Scientist: This site on the Alba-like domain-containing DNA/RNA-binding protein from Schizosaccharomyces mixes greasy helical side chains with positive charges and polar loops. How does a nanobody cover the former while satisfying the latter?

The target is: MYYYEGQQNRNMIISEKSNTKQLLKPLWDELLDKKEVSVVAEGDATVKLVSLIELAKRRCEEQNVSVRQSTSILPSIRTSGSGLEKETSSKAKLKIDLQVIEQTS

The starting nanobody is: EVQLVESGGGLVQPGGSLRLSCVGSGRSLSGFLMGWYRQAPGQEPEFLARILTEDLIIYADSVKGRFTISRDLAKSTVYLQMDYLKPEDTAVYYCNAVDLETFESAWGQGTQVTVSS

Co-folded model of the target and the binder:
Amino acid sequence: MYYYEGQQNRNMIISEKSNTKQLLKPLWDELLDKKEVSVVAEGDATVKLVSLIELAKRRCEEQNVSVRQSTSILPSIRTSGSGLEKETSSKAKLKIDLQVIEQTS
Amino acid sequence: EVQLVESGGGLVQPGGSLRLSCVGSGRSLSGFLMGWYRQAPGQEPEFLARILTEDLIIYADSVKGRFTISRDLAKSTVYLQMDYLKPEDTAVYYCNAVDLETFESAWGQGTQVTVSS
């Protein structure tokens, strides 16, 4: 699973064909294990991303887990061809990060 | 399906300690979020503690510092160590398991804790 070519961090990626019901468990497992998770989507898949994140937040509330959300719009730049036929395209990516807010000891 | 049985309740003097146990059967507890609640007569149930991972444990403010949740997955048991007990801690204590895949809850029958001089 890749976020962006050359990027050092790995993120969950949602496509238009993703089943959000099946993604909740791996998202939840990552959030509990790492105390944070990042999820990205492009185009029409962004609706699924928002739906998945809102469901995950509801589950956190039910289990008394406090989380912080950060939402970013990132460039997606793709280059194809070579020489004089090189082409570059750009589309926006929606990235949502959830981070567990830990209790003070 | 998981079945939960609490034990360890009883009568204790203020300032005393009790250790509650919740034994699960039917399925491994590793597939569940385990927690403790209590309910005094005429009151709404109160969340006390939840263990999500060994490194992520949540306590209600009312018991933080006095109660400790822990688990032993090999024994299919979750514990609630209760220290510095007060009369206000008098309640029926319930163990709760939430299935990580379905988010459905299972509850134990409860164990009575009474703190009185």

Colleague: Its CDR2 reaches the target's Leu32 and Gln63 and the neighbouring loops, while CDR1 and CDR3 meet the target's Trp28. Numbering is sequential along each chain, with no antibody scheme. All structures and outcomes here are computed predictions, untested by experiment.

Scientist: After L33F+I57D, how well does it bind?

Colleague: Probably less well than before. The binder's Leu33 rests against target Trp28 and Gln63, and its Ile57 grazes target Gln103. The mutant has no reliable pose, and neither substitution can be blamed alone.

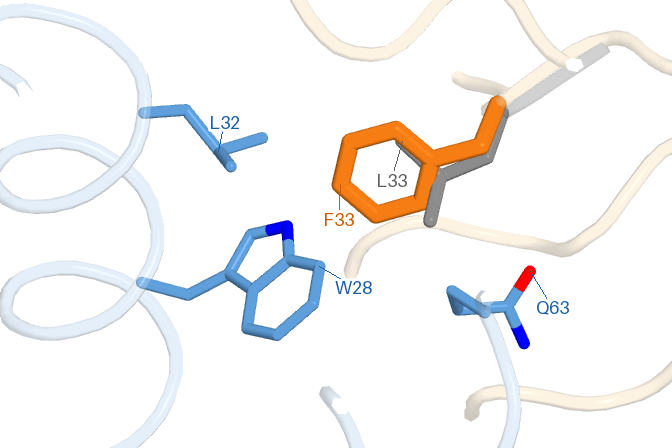
L33F is overlaid on the earlier pose, with the old side chain gray, the new one orange, and target Trp28, Leu32 and Gln63 blue. These views use one predicted model apiece and draw its polar contacts as dashes; the text goes by what most predictions agree on, which may be fewer bonds.

Scientist: Tighter or looser binding after I58Y?

Colleague: Looser, by prediction. Ile58 in CDR2 lies against target Asn64. The tyrosine mutant cannot be placed with certainty, so contacts don't explain the decline.

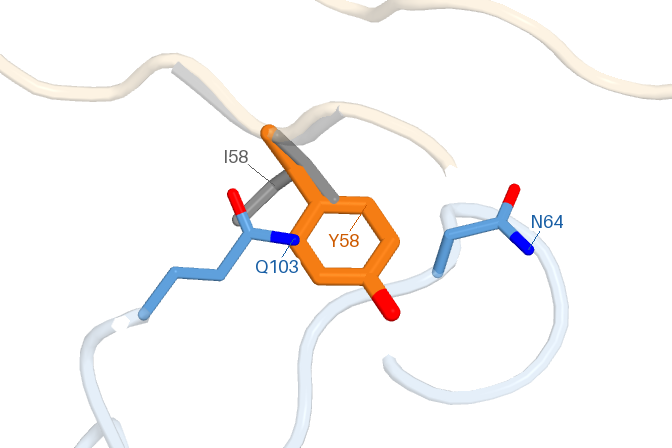
I58Y is overlaid on the earlier pose beside target Asn64 and Gln103.

Scientist: Does R50S hurt binding?

Colleague: Yes, it is predicted to. Arg50 in CDR2 hydrogen-bonds to target Asn64 and to both backbone and side chain of Gln63. Serine is probably too short to do that, and no clear pose emerges.

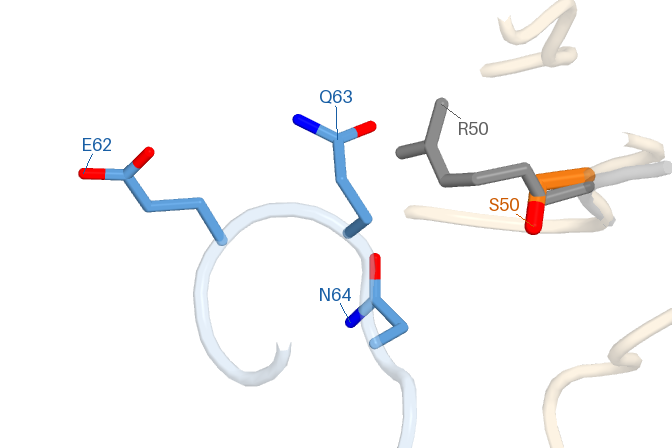
R50S is overlaid on the earlier pose beside target Glu62, Gln63 and Asn64.

Scientist: How well does it bind after F103W?

Colleague: Probably better, and this becomes the running best. Phe103 in CDR3 touches target Trp28 and Arg59. Tryptophan keeps those and adds target Leu24 and Gln63, so its larger ring plausibly covers more helical surface. The binder's Leu52 also gains contact with target Trp28.

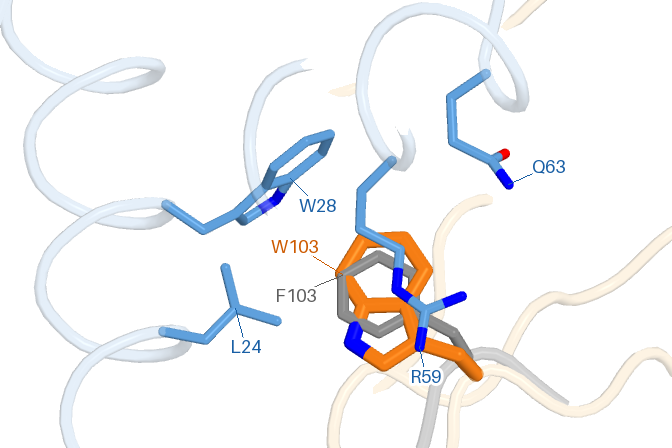
F103W is shown with target Leu24, Trp28, Arg59 and Gln63.

Scientist: Tighter or looser after adding L52F+I58E?

Colleague: Far looser in the prediction, with no settled pose. In CDR2, Leu52 nestles among target Trp28, Leu32 and Val65, and Ile58 meets target Asn64. Either a crowding ring or a partly buried charge could be responsible.

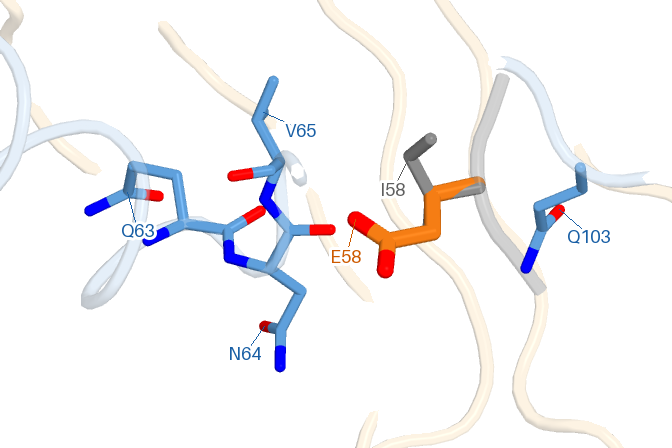
I58E is overlaid on the earlier pose beside target Gln63, Asn64, Val65 and Gln103.

Scientist: Does R50T+D55N hurt?

Colleague: Yes, predicted binding suffers greatly, and the pose is uncertain. Threonine presumably cannot reproduce binder Arg50's hydrogen bonds to target Gln63 and Asn64. Asp55 in CDR2 only brushes target Lys35, though its replacement may contribute.

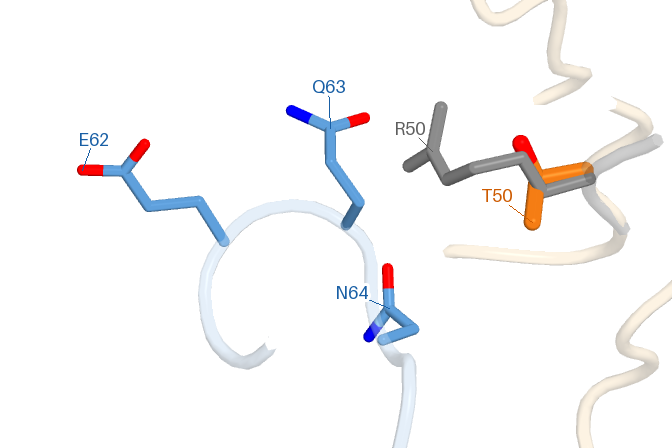
R50T is overlaid on the earlier pose beside target Glu62, Gln63 and Asn64.

Scientist: After Y59S, how well does it bind?

Colleague: Probably less well. Tyr59 in CDR2 hydrogen-bonds through its backbone to target Gln103. Serine holds no lasting contact, and binder Leu52 leaves target Trp28. Since serine has the same backbone, the ring may help position this stretch.

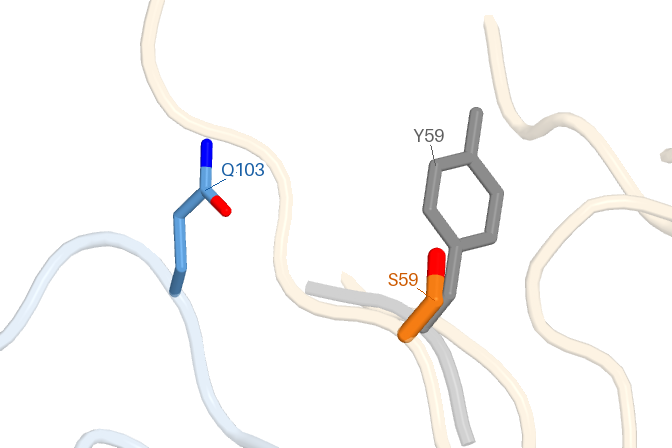
Y59S is shown with target Gln103.

Scientist: Tighter or looser after L33I?

Colleague: Neither, really, as modelled, so Leu33 stays in CDR1. Isoleucine also touches target Trp28 and Gln63, although binder Val98 loses contact with that glutamine. A hydrophobic side chain of equal size seems to serve.

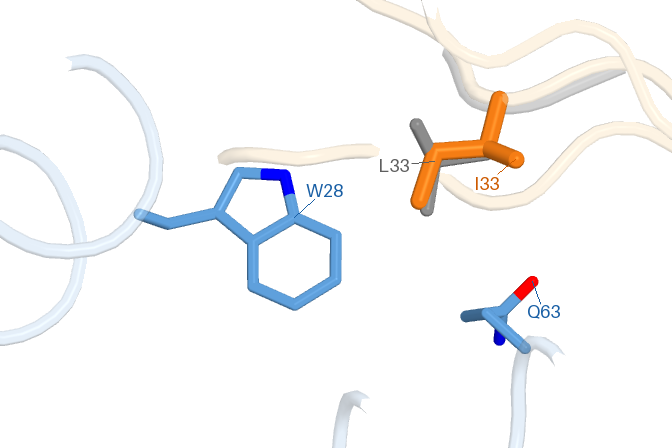
L33I is shown with target Trp28 and Gln63.

Scientist: Does T53F hurt binding?

Colleague: Yes, the predicted loss is large. Thr53 in CDR2 sits against target Leu32, and the mutant has no dependable pose. A bulky nonpolar ring may fit poorly there, near the target's Asp29 and Asp33.

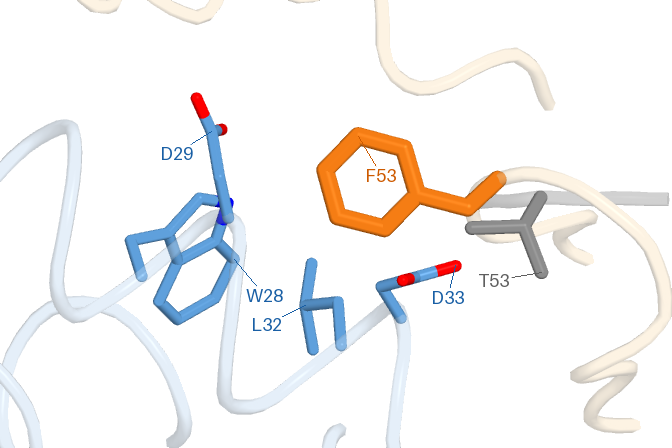
T53F is shown with target Trp28, Asp29, Leu32 and Asp33.

Scientist: How well does it bind after L56V?

Colleague: Probably far less well. Leu56 in CDR2 spans target Leu32, Lys35 and Val100, whereas the mutant's placement is unresolved. Valine is hydrophobic too, but shorter and branched nearer the backbone, so reach and shape likely matter.

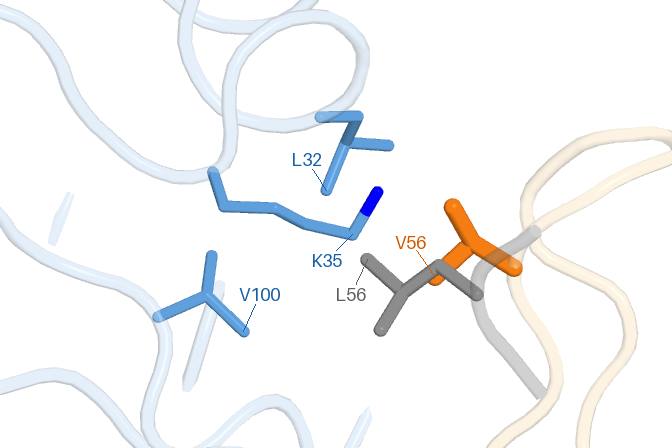
L56V is shown with target Leu32, Lys35 and Val100.

Scientist: Tighter or looser after I58L?

Colleague: Neither, by prediction, and the running best stands. Leucine keeps the contact with target Asn64 and adds Val65 and Gln103, but binder Leu56 loses target Val100. The gains and loss may cancel.

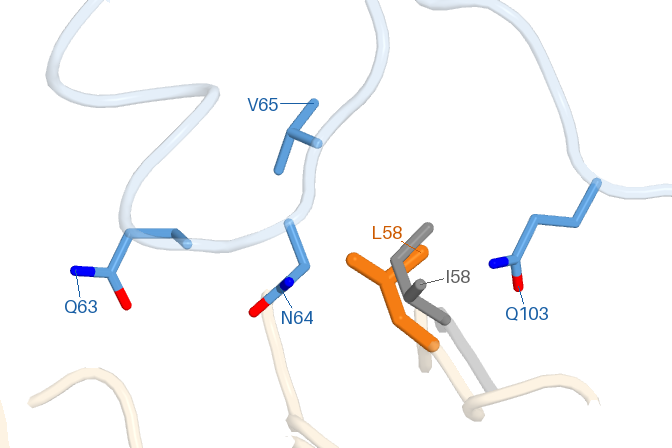
I58L is shown with target Gln63, Asn64, Val65 and Gln103.

Scientist: Does D55S+I58Y hurt?

Colleague: No, it is predicted to help, and both join F103W in the running best. Binder Ser55 merely skims target Lys35, as aspartate does. Binder Tyr58 trades target Asn64 for Val65, Ser66 and Gln103, and hydrogen-bonds to the backbone of target Ser66 and Ile101. Meanwhile, binder Arg50 loses its bond to target Asn64, and binder Leu52 its contact with target Trp28.

A ring tipped with a hydroxyl seems suited to this exposed backbone. Yet I58Y alone fares worse in the starting design, so any benefit may depend on the binder's Ser55, Trp103 or both.

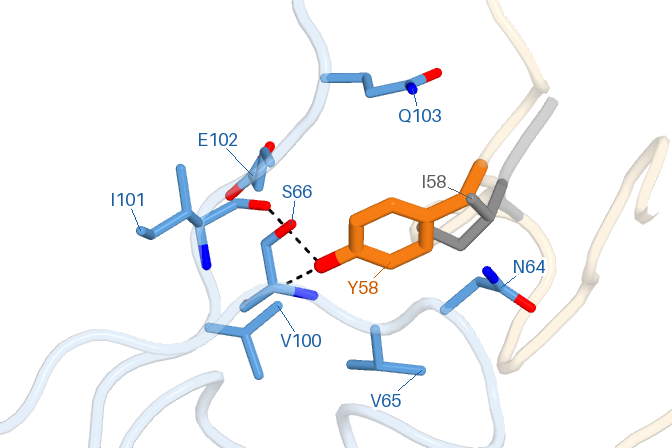
I58Y is shown with target residues including Val65, Ser66, Ile101 and Gln103.

Scientist: After Y59F, how well does it bind?

Colleague: Probably about as well, so the binder keeps Tyr59. Phenylalanine preserves the backbone hydrogen bond to target Gln103. Taken with the serine mutant, this suggests the ring matters more than the hydroxyl.

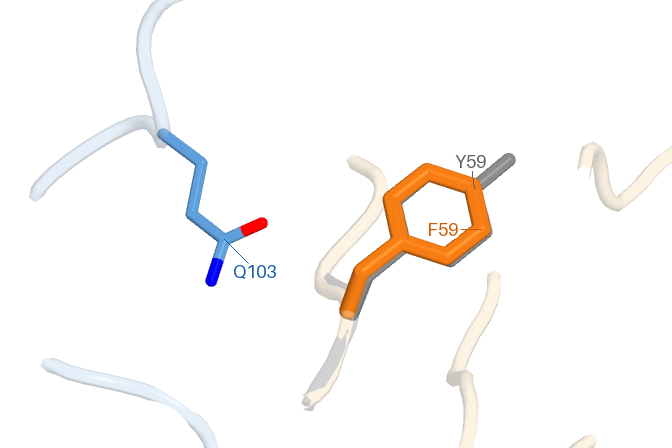
Y59F is shown with target Gln103.

Scientist: Tighter or looser after R50N+L56A?

Colleague: Much looser, as computed, without a clear pose. Binder Arg50 hydrogen-bonds to target Gln63, and binder Leu56 leans on target Lys35 and Val100. Both replacements may fall short of those partners, but their effects can't be separated.

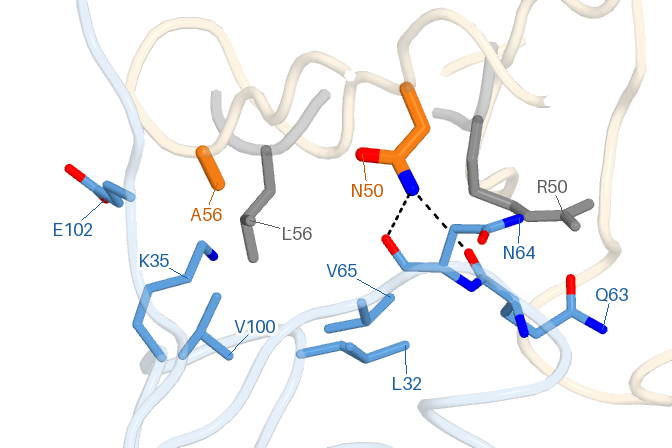
R50N+L56A is shown with target residues including Leu32, Lys35, Gln63 and Val100.

Scientist: Does Y58R hurt binding?

Colleague: Yes, severely, in the prediction. Binder Tyr58 lies along target Val65, Ser66 and Gln103, while arginine yields no trustworthy pose. It can donate hydrogen bonds, but a flexible, charged chain probably replaces the ring poorly.

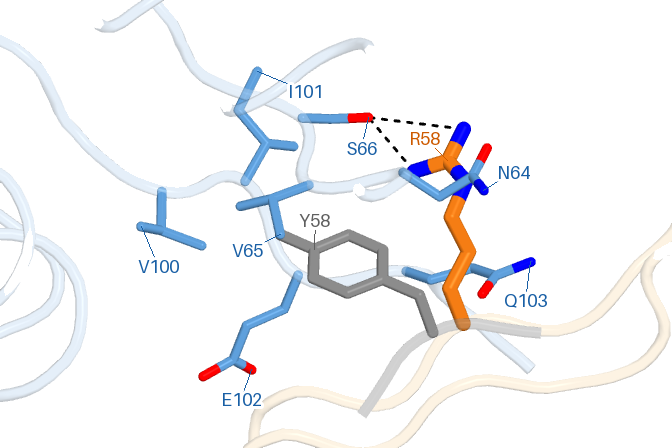
Y58R is shown with target residues including Val65, Ser66, Ile101 and Gln103.

Scientist: How well does it bind after Y58Q+W103I?

Colleague: Probably far less well, and its placement is unclear. The binder gives up both the tyrosine that bonds to target Ser66 and Ile101 and the tryptophan covering target Trp28, Arg59 and Gln63. Losing either aromatic surface could matter.

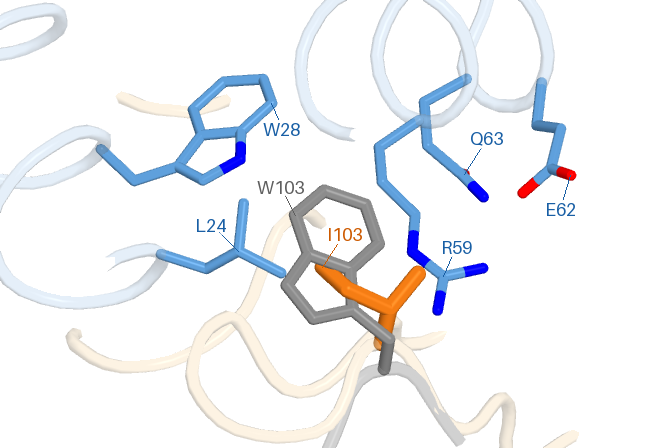
W103I is overlaid on the earlier pose beside target Leu24, Trp28, Arg59, Glu62 and Gln63.

Scientist: Tighter or looser after L52F alone?

Colleague: Far looser, by prediction. Binder Leu52 fits against target Leu32 and Val65, and phenylalanine leaves the pose undefined. This isolates the substitution and suggests the space cannot take a broad, rigid ring.

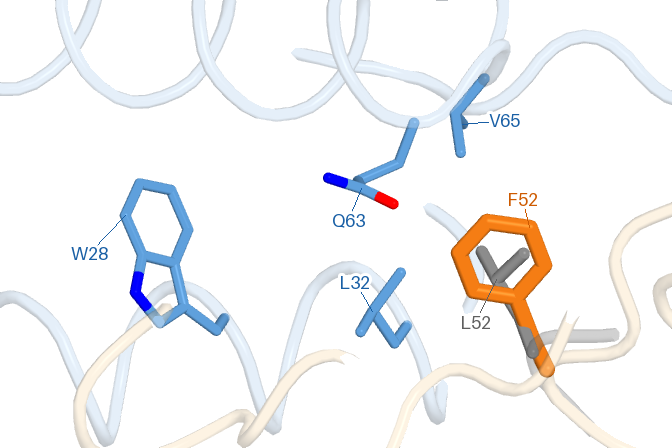
L52F is shown with target Trp28, Leu32, Gln63 and Val65.

Scientist: Does Y58N hurt?

Colleague: Yes, expected binding falls sharply, with no reliable pose. Asparagine is likely too short to cover target Val65 and reach the backbone of Ser66 and Ile101 as tyrosine does.

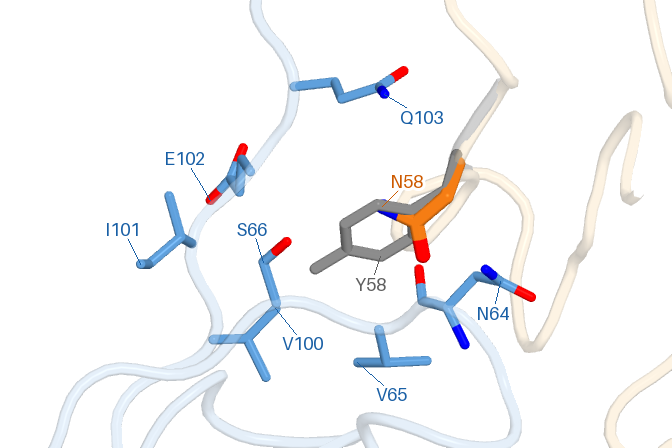
Y58N is overlaid on the earlier pose beside target residues including Val65, Ser66 and Ile101.

Scientist: After L100P, how well does it bind?

Colleague: Probably far better, making this the running best. Leu100 in CDR3 touches target Lys25, and proline touches both Lys25 and Trp28. Binder Leu52 regains target Trp28, and binder Ser55 now hydrogen-bonds to target Lys35. Proline restricts the backbone and sits well against aromatic rings, so it may steady the loop and improve the wider fit.

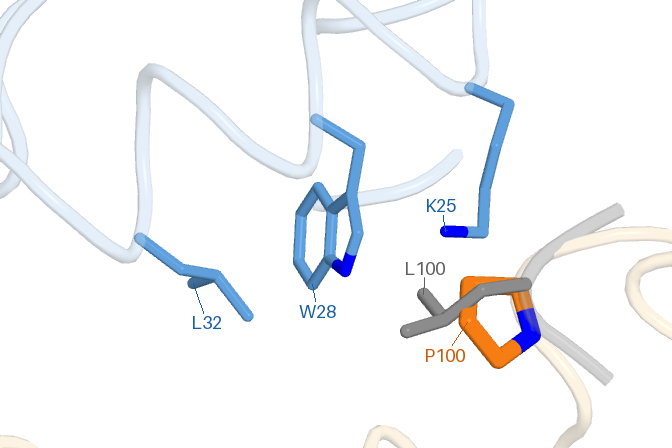
L100P is shown with target Lys25, Trp28 and Leu32.

Scientist: Which design is best overall?

Colleague: The one carrying D55S+I58Y+L100P+F103W. It is predicted to bind far better than the start, with a confidently modelled interface.

Its sequence is: EVQLVESGGGLVQPGGSLRLSCVGSGRSLSGFLMGWYRQAPGQEPEFLARILTESLIYYADSVKGRFTISRDLAKSTVYLQMDYLKPEDTAVYYCNAVDPETWESAWGQGTQVTVSS

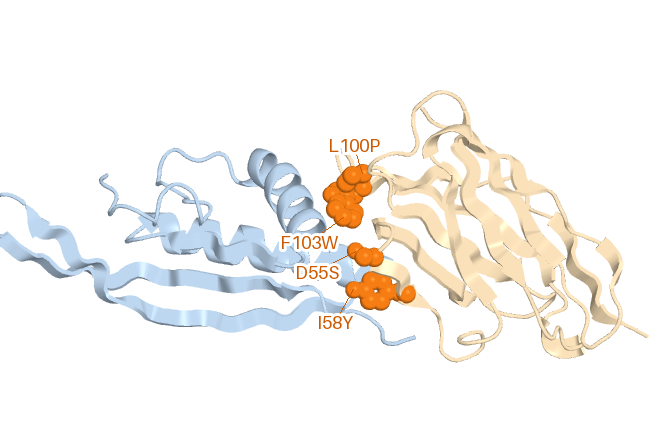
The final complex shows the target in pale blue and the binder in pale orange, with side chains that differ from the start as orange spheres.

Scientist: So what does this target want from a binder?

Colleague: The predictions favor closely fitted hydrophobic cover around the target's Trp28 and Leu32. On the binder, that means leucine or isoleucine at 33, leucines at 52 and 56, proline at 100 and tryptophan at 103.

For the polar surface, they favor binder Arg50 reaching target Gln63, and an aromatic residue at binder position 59, whose backbone bonds to target Gln103. Binder Tyr58, which bonds to the backbone of target Ile101, is favored in the company of the binder's Ser55 and Trp103.

They argue against bulky rings at binder positions 52 and 53, shortening 50 or 56, removing the ring at 59, and exchanging Tyr58 for arginine or asparagine.